A minibinder at a hydrophobic site on UDP-N-acetylglucosamine 1-carboxyvinyltransferase

The target, UDP-N-acetylglucosamine 1-carboxyvinyltransferase from Bacteroidota, was represented by this sequence, possibly a single domain: MQNNFKEIYIQIGNSIRDKRKERGLTQQQLADKDVKLDRSKISDIENGKEDFHFFTLLKICEALNMNIKDVFTEKK

The starting design was a 90-residue minibinder: SLADYRNFALGLQGKVDDTEERYKKAKAGSDEAKQLLDDAQNEVIWLAAFLDFMRDLAGKNPGAKSTVALTEKTLAKGKKLLAELEIFAQ

The site comprised a hydrophobic patch of target residues F5, I8, Y9, I12, F52, F54, F55, L57, I68 and F72, along with polar neighbors including E7, D51, H53, K69, T73 and E74. The binder's first helix presented D4, Y5, F8 and K15 to it, and the second presented N42, I45, W46, A49, F50, D52, F53 and D56. All structures and binding effects described here were computed, not measured. Each candidate was made from the running best and compared with it.

The first candidate combined L10Y and F53K, and was strongly disfavored by the calculation. No reliable bound arrangement emerged. Binder L10 had made no steady contact, whereas F53 had rested against target K69, F72 and T73. A lysine there would put positive charge near K69, a plausible liability, although the paired changes left the cause open.

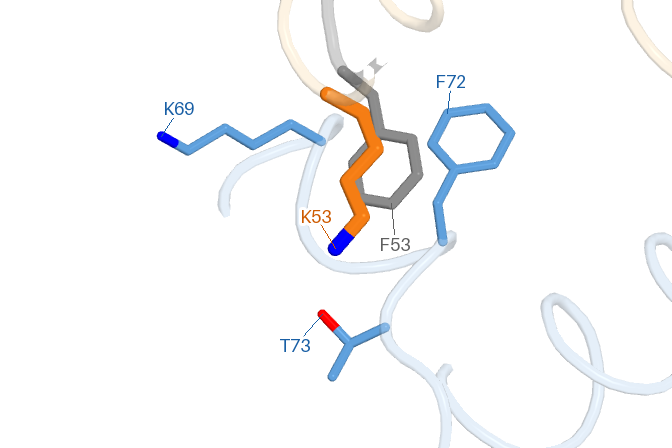
F53K with target K69, F72 and T73, showing the old side chain in gray, the new in orange and target residues in blue. Only one of the repeated predictions is pictured each time, with dashes for its possible hydrogen bonds; a bond that most other predictions lack is treated as absent in the text.

A3E was predicted to be harmless but brought no gain. Neither alanine nor glutamate at this first-helix position made steady contact with the target, so the added charge apparently had little to act on. The starting design remained the running best.

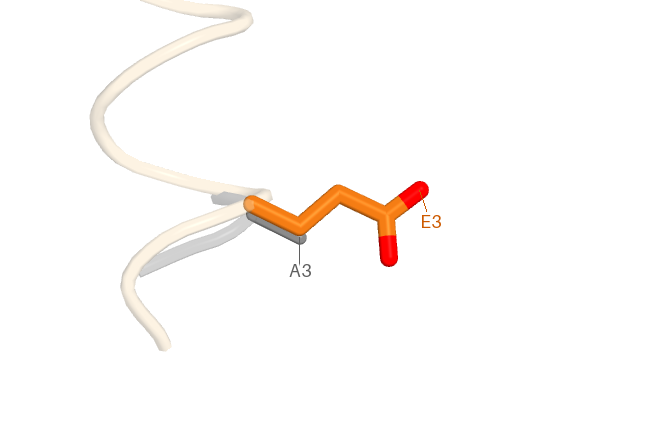
A3E, with no target residue near enough to be drawn.

With Y5H and I45M together, predicted affinity increased. Binder Y5 had lain against target I8 and hydrogen-bonded to the backbone of F72 and E74; histidine only grazed I8 and E74. Binder I45 had touched target F54 and F55, while methionine kept only F54. These reduced contacts did not explain the gain, and neither change could be credited alone. Both were carried forward in the new running best.

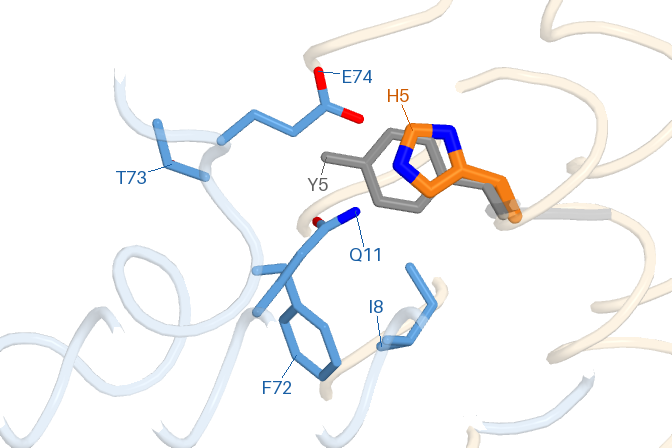
Y5H with target I8, Q11, F72, T73 and E74.

W46P was expected to reduce affinity greatly. The tryptophan had reached from the binder's second helix to target Y9, I12, F52, F54, L57 and F72, and with proline no dependable complex was modelled. Proline removes the broad aromatic surface and also lacks the backbone NH that a helix needs, so both packing and fold may have suffered.

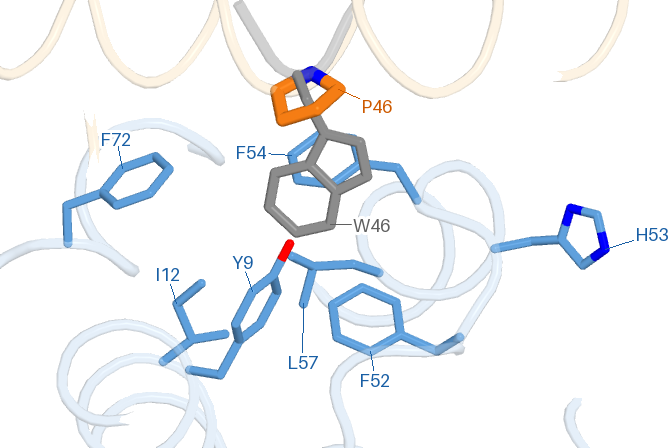
W46P with target Y9, I12, F52, H53, F54, L57 and F72.

The calculation disfavored the pair D52E and F53M. Binder D52 had formed a salt bridge with target K69, which the longer glutamate scarcely reached. Methionine at 53 retained target F72 but lost K69 and T73. Conserving charge and hydrophobicity thus did not conserve contacts, and either change could have been responsible.

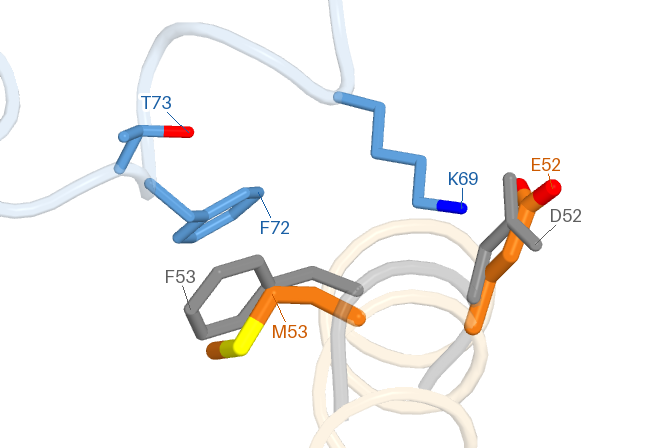
F53M and D52E with target K69, F72 and T73.

Predicted affinity decreased sharply with F8L. Binder F8 had nestled among target F5, I8, Y9 and F72, but leucine reached only I8 and F72. Elsewhere, binder H5 gained a hydrogen bond to the target F72 backbone and binder D4 lost contact with target E7. The result suggested that a ring was needed to span this largely aromatic cluster.

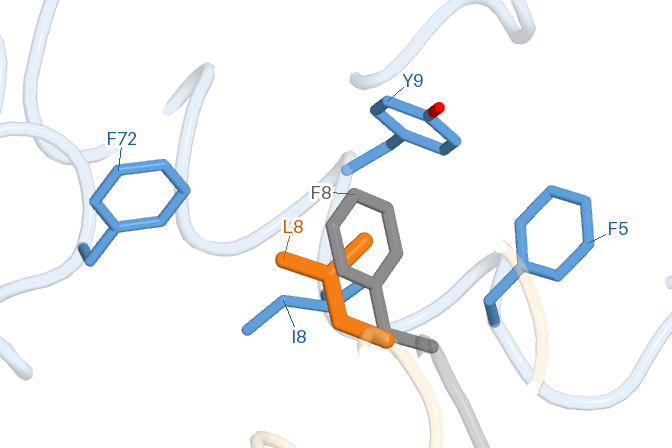
F8L with target F5, I8, Y9 and F72.

D4T with N7E left predicted affinity about the same, and neither was kept. Threonine removed the binder's negative charge near target E7 and E74 while touching target E7 and I8. Binder position 7 only brushed target N4 with either side chain, and binder F53 lost contact with target K69. Relief of repulsion may have been small, or offset by the new glutamate.

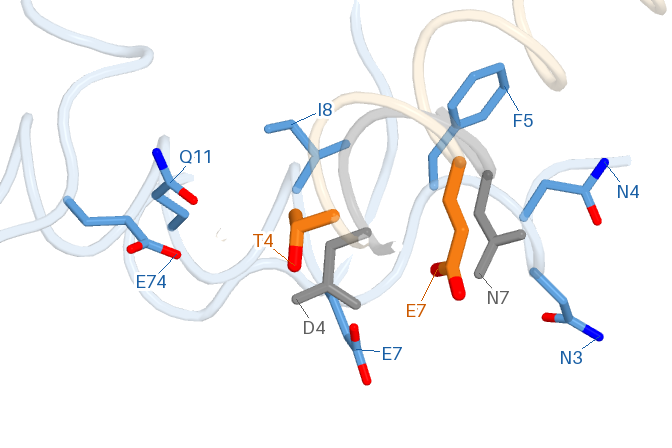
D4T and N7E with target N3, N4, F5, E7, I8, Q11 and E74.

F53L was predicted to be harmful. Leucine still met target F72 but no longer K69 or T73. The losses spread: binder W46 parted from target F72, and binder D52 lost its salt bridge to K69. The phenylalanine ring probably helped seat this whole stretch of helix.

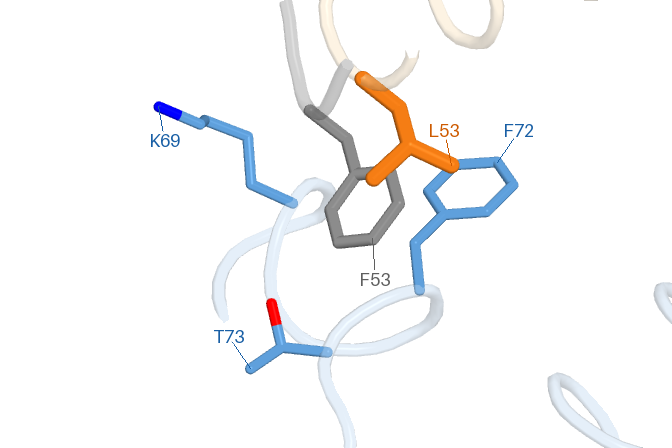
F53L with target K69, F72 and T73.

F8V was heavily disfavored by the calculation. Valine touched only target I8, giving up F5, Y9 and F72, while binder D4 and F53 lost their contacts with target E7 and K69, respectively. Like leucine, this smaller aliphatic side chain seemed unable to fill the ring's place.

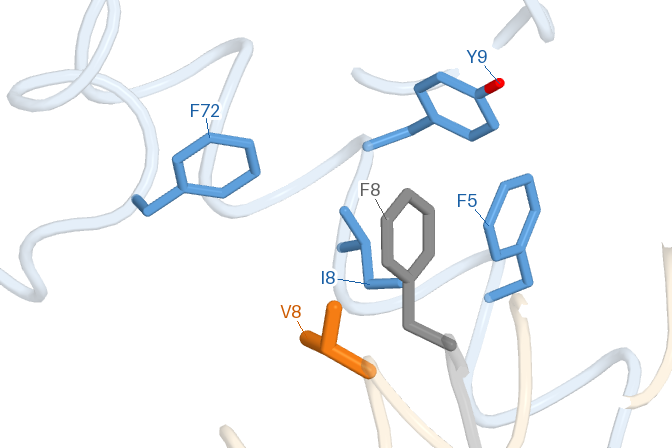
F8V with target F5, I8, Y9 and F72.

For F53E, the predicted decrease in affinity was large, and the binder could not be placed with confidence. Glutamate might in principle pair with target K69, but it replaced a ring that had also covered F72 and T73. Holding a charge against the nonpolar face of F72 was probably costly.

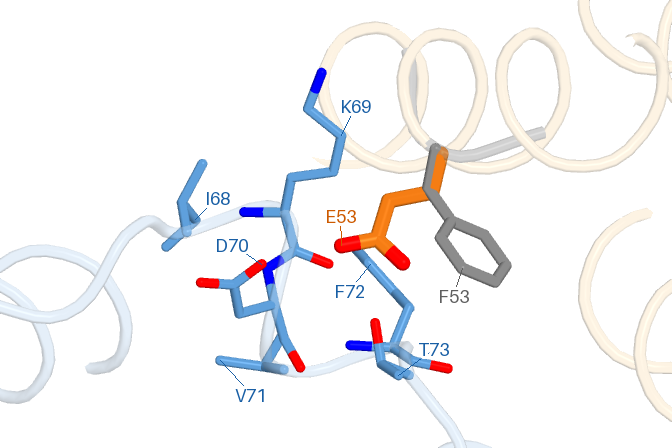
F53E, laid onto the earlier design's pose, with target I68, K69, D70, V71, F72 and T73.

Combining M45K with F53L was expected to reduce affinity severely. No trustworthy binding geometry was found. Because F53L alone had done less predicted harm, the lysine appeared to add to the damage, perhaps by placing a charge where methionine had lain against target F54.

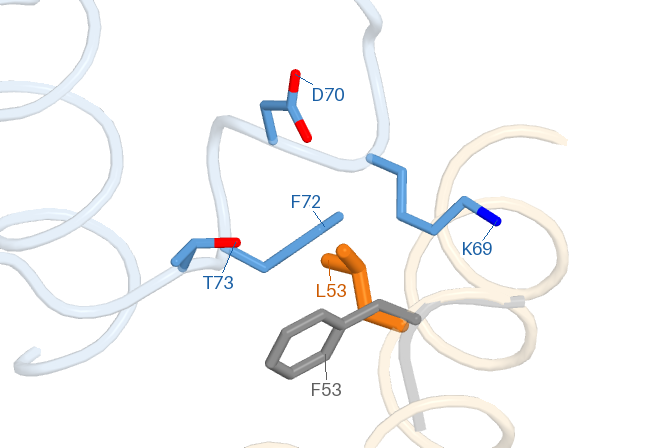
F53L, laid onto the earlier design's pose, with target K69, D70, F72 and T73.

Predicted affinity decreased when D38Q accompanied N42L. Binder N42 had leaned on target H53 and hydrogen-bonded to the F54 backbone; leucine met F55 instead. Glutamine at 38 lost the aspartate's faint contact with target H53. Binder A49 gained target I68, but binder D52 lost its salt bridge with K69. This candidate alone could not apportion the penalty.

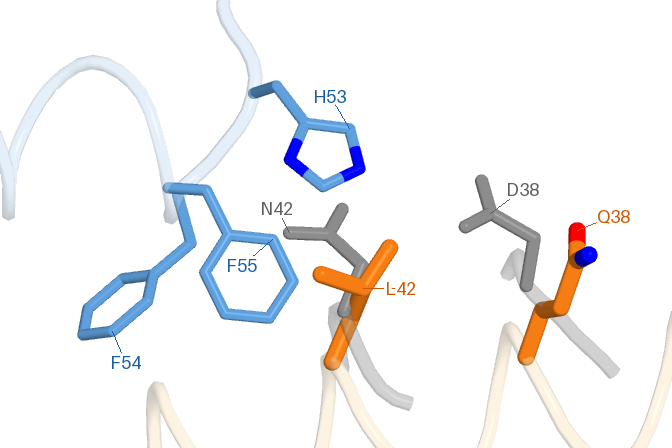
N42L and D38Q with target H53, F54 and F55.

N42Q with F53H was disfavored by the calculation. Glutamine preserved the asparagine's contacts with target H53 and the F54 backbone. The binder's new histidine touched target F72 and hydrogen-bonded to its backbone, but lost K69 and T73. The smaller, more polar ring was a reasonable suspect, though its effect was not isolated.

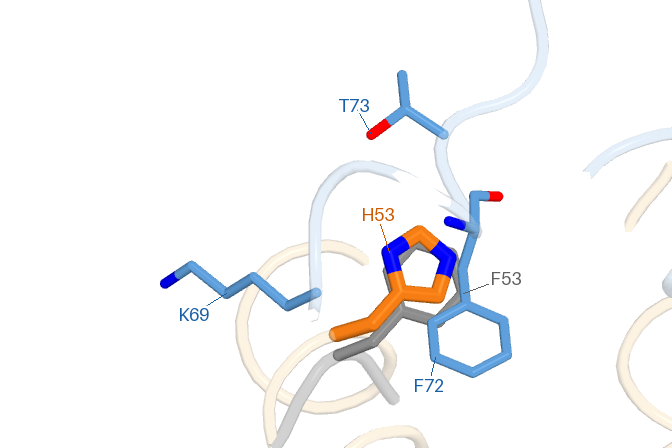
F53H with target K69, F72 and T73.

W46I was predicted to be very harmful. Of the tryptophan's target partners, isoleucine kept only F54. Binder A49 gained target I68, while binder N42 and F53 lost target H53 and K69, respectively. Since isoleucine is compatible with a helix, the loss pointed to the broad indole surface itself as important.

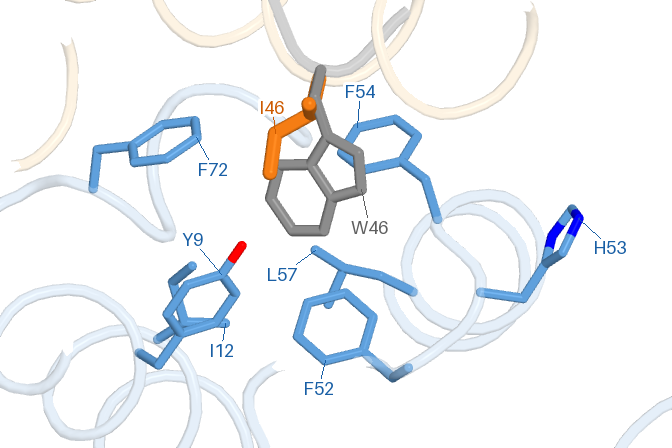
W46I with target Y9, I12, F52, H53, F54, L57 and F72.

N42L on its own was expected to reduce affinity. Leucine lay against target H53 and F55, and binder A49 again reached target I68, but the hydrogen bond to the target F54 backbone disappeared. A bulky nonpolar group may have fitted poorly beside that polar backbone.

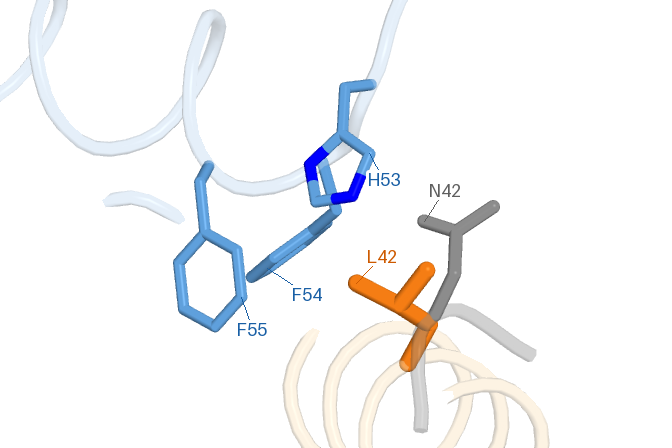
N42L with target H53, F54 and F55.

N42A was predicted to be harmless, with no clear gain, and was not kept. Alanine also lacked the hydrogen bond and only skimmed target H53; binder A49 gained target I68 and binder F53 lost K69. The bond therefore appeared dispensable, and leucine's penalty more likely arose from its shape or nonpolar bulk.

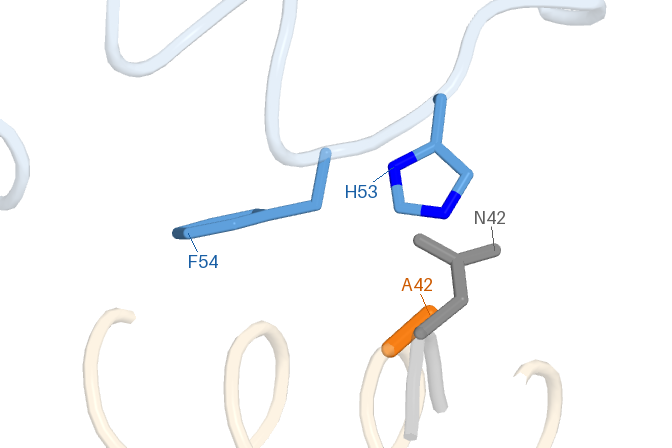
N42A with target H53 and F54.

M45G was favored by the calculation and became the running best. Glycine hardly touched target F54, against which methionine had rested, and binder F53 lost contact with target K69. These losses did not account for the improvement. Removing the side chain may have eased crowding near F54, despite glycine's usual cost to helix stability.

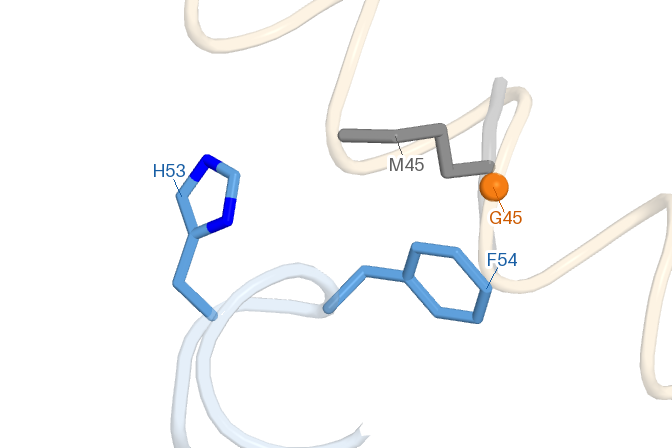
M45G with target H53 and F54.

The best design overall differed from the start by Y5H and I45G, the latter reached through methionine. It was strongly favored over the start by the calculation, and its interface was modelled with confidence. In that model, binder D38 hydrogen-bonded to target H53, and binder W46 to the target F52 backbone. Its sequence was: SLADHRNFALGLQGKVDDTEERYKKAKAGSDEAKQLLDDAQNEVGWLAAFLDFMRDLAGKNPGAKSTVALTEKTLAKGKKLLAELEIFAQ

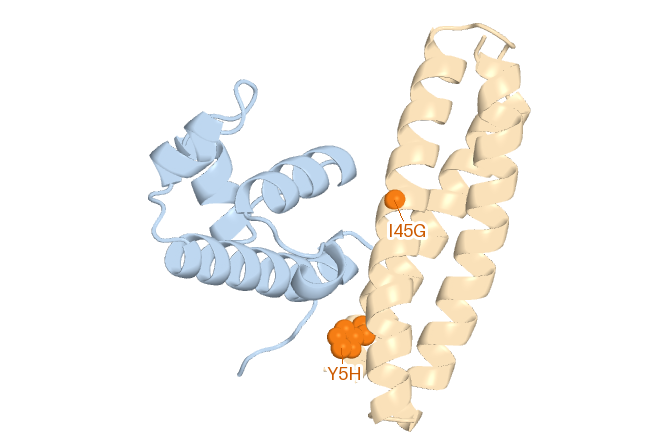
The final complex, with the target in pale blue, the binder in pale orange and side chains that differ from the start as orange spheres.

For this target, the predictions favored an interface built on three binder aromatics: W46 across the patch from target Y9 and I12 to F54 and F72, F8 against target F5, I8 and F72, and F53 against target F72 and T73. Smaller aliphatic replacements were disfavored at all three, as were proline at 46 and the candidates carrying a charge at 53. Around this core, binder A49 and F50 covered target F54 and F72, binder K15 paired with target D51, and binder D52 and D56 paired with target K69, although none of these contacts was tested alone.

At the margins, the predictions did not reward extra contact for its own sake. They favored glycine over methionine at binder position 45 and argued against lysine there. They accepted asparagine or alanine at 42 but not leucine, and supported histidine at 5 only as part of a paired change. The changes tried at 3, 4 and 7 made little difference. The favored binder kept its large rings on the hydrophobic patch and left room beside target F54.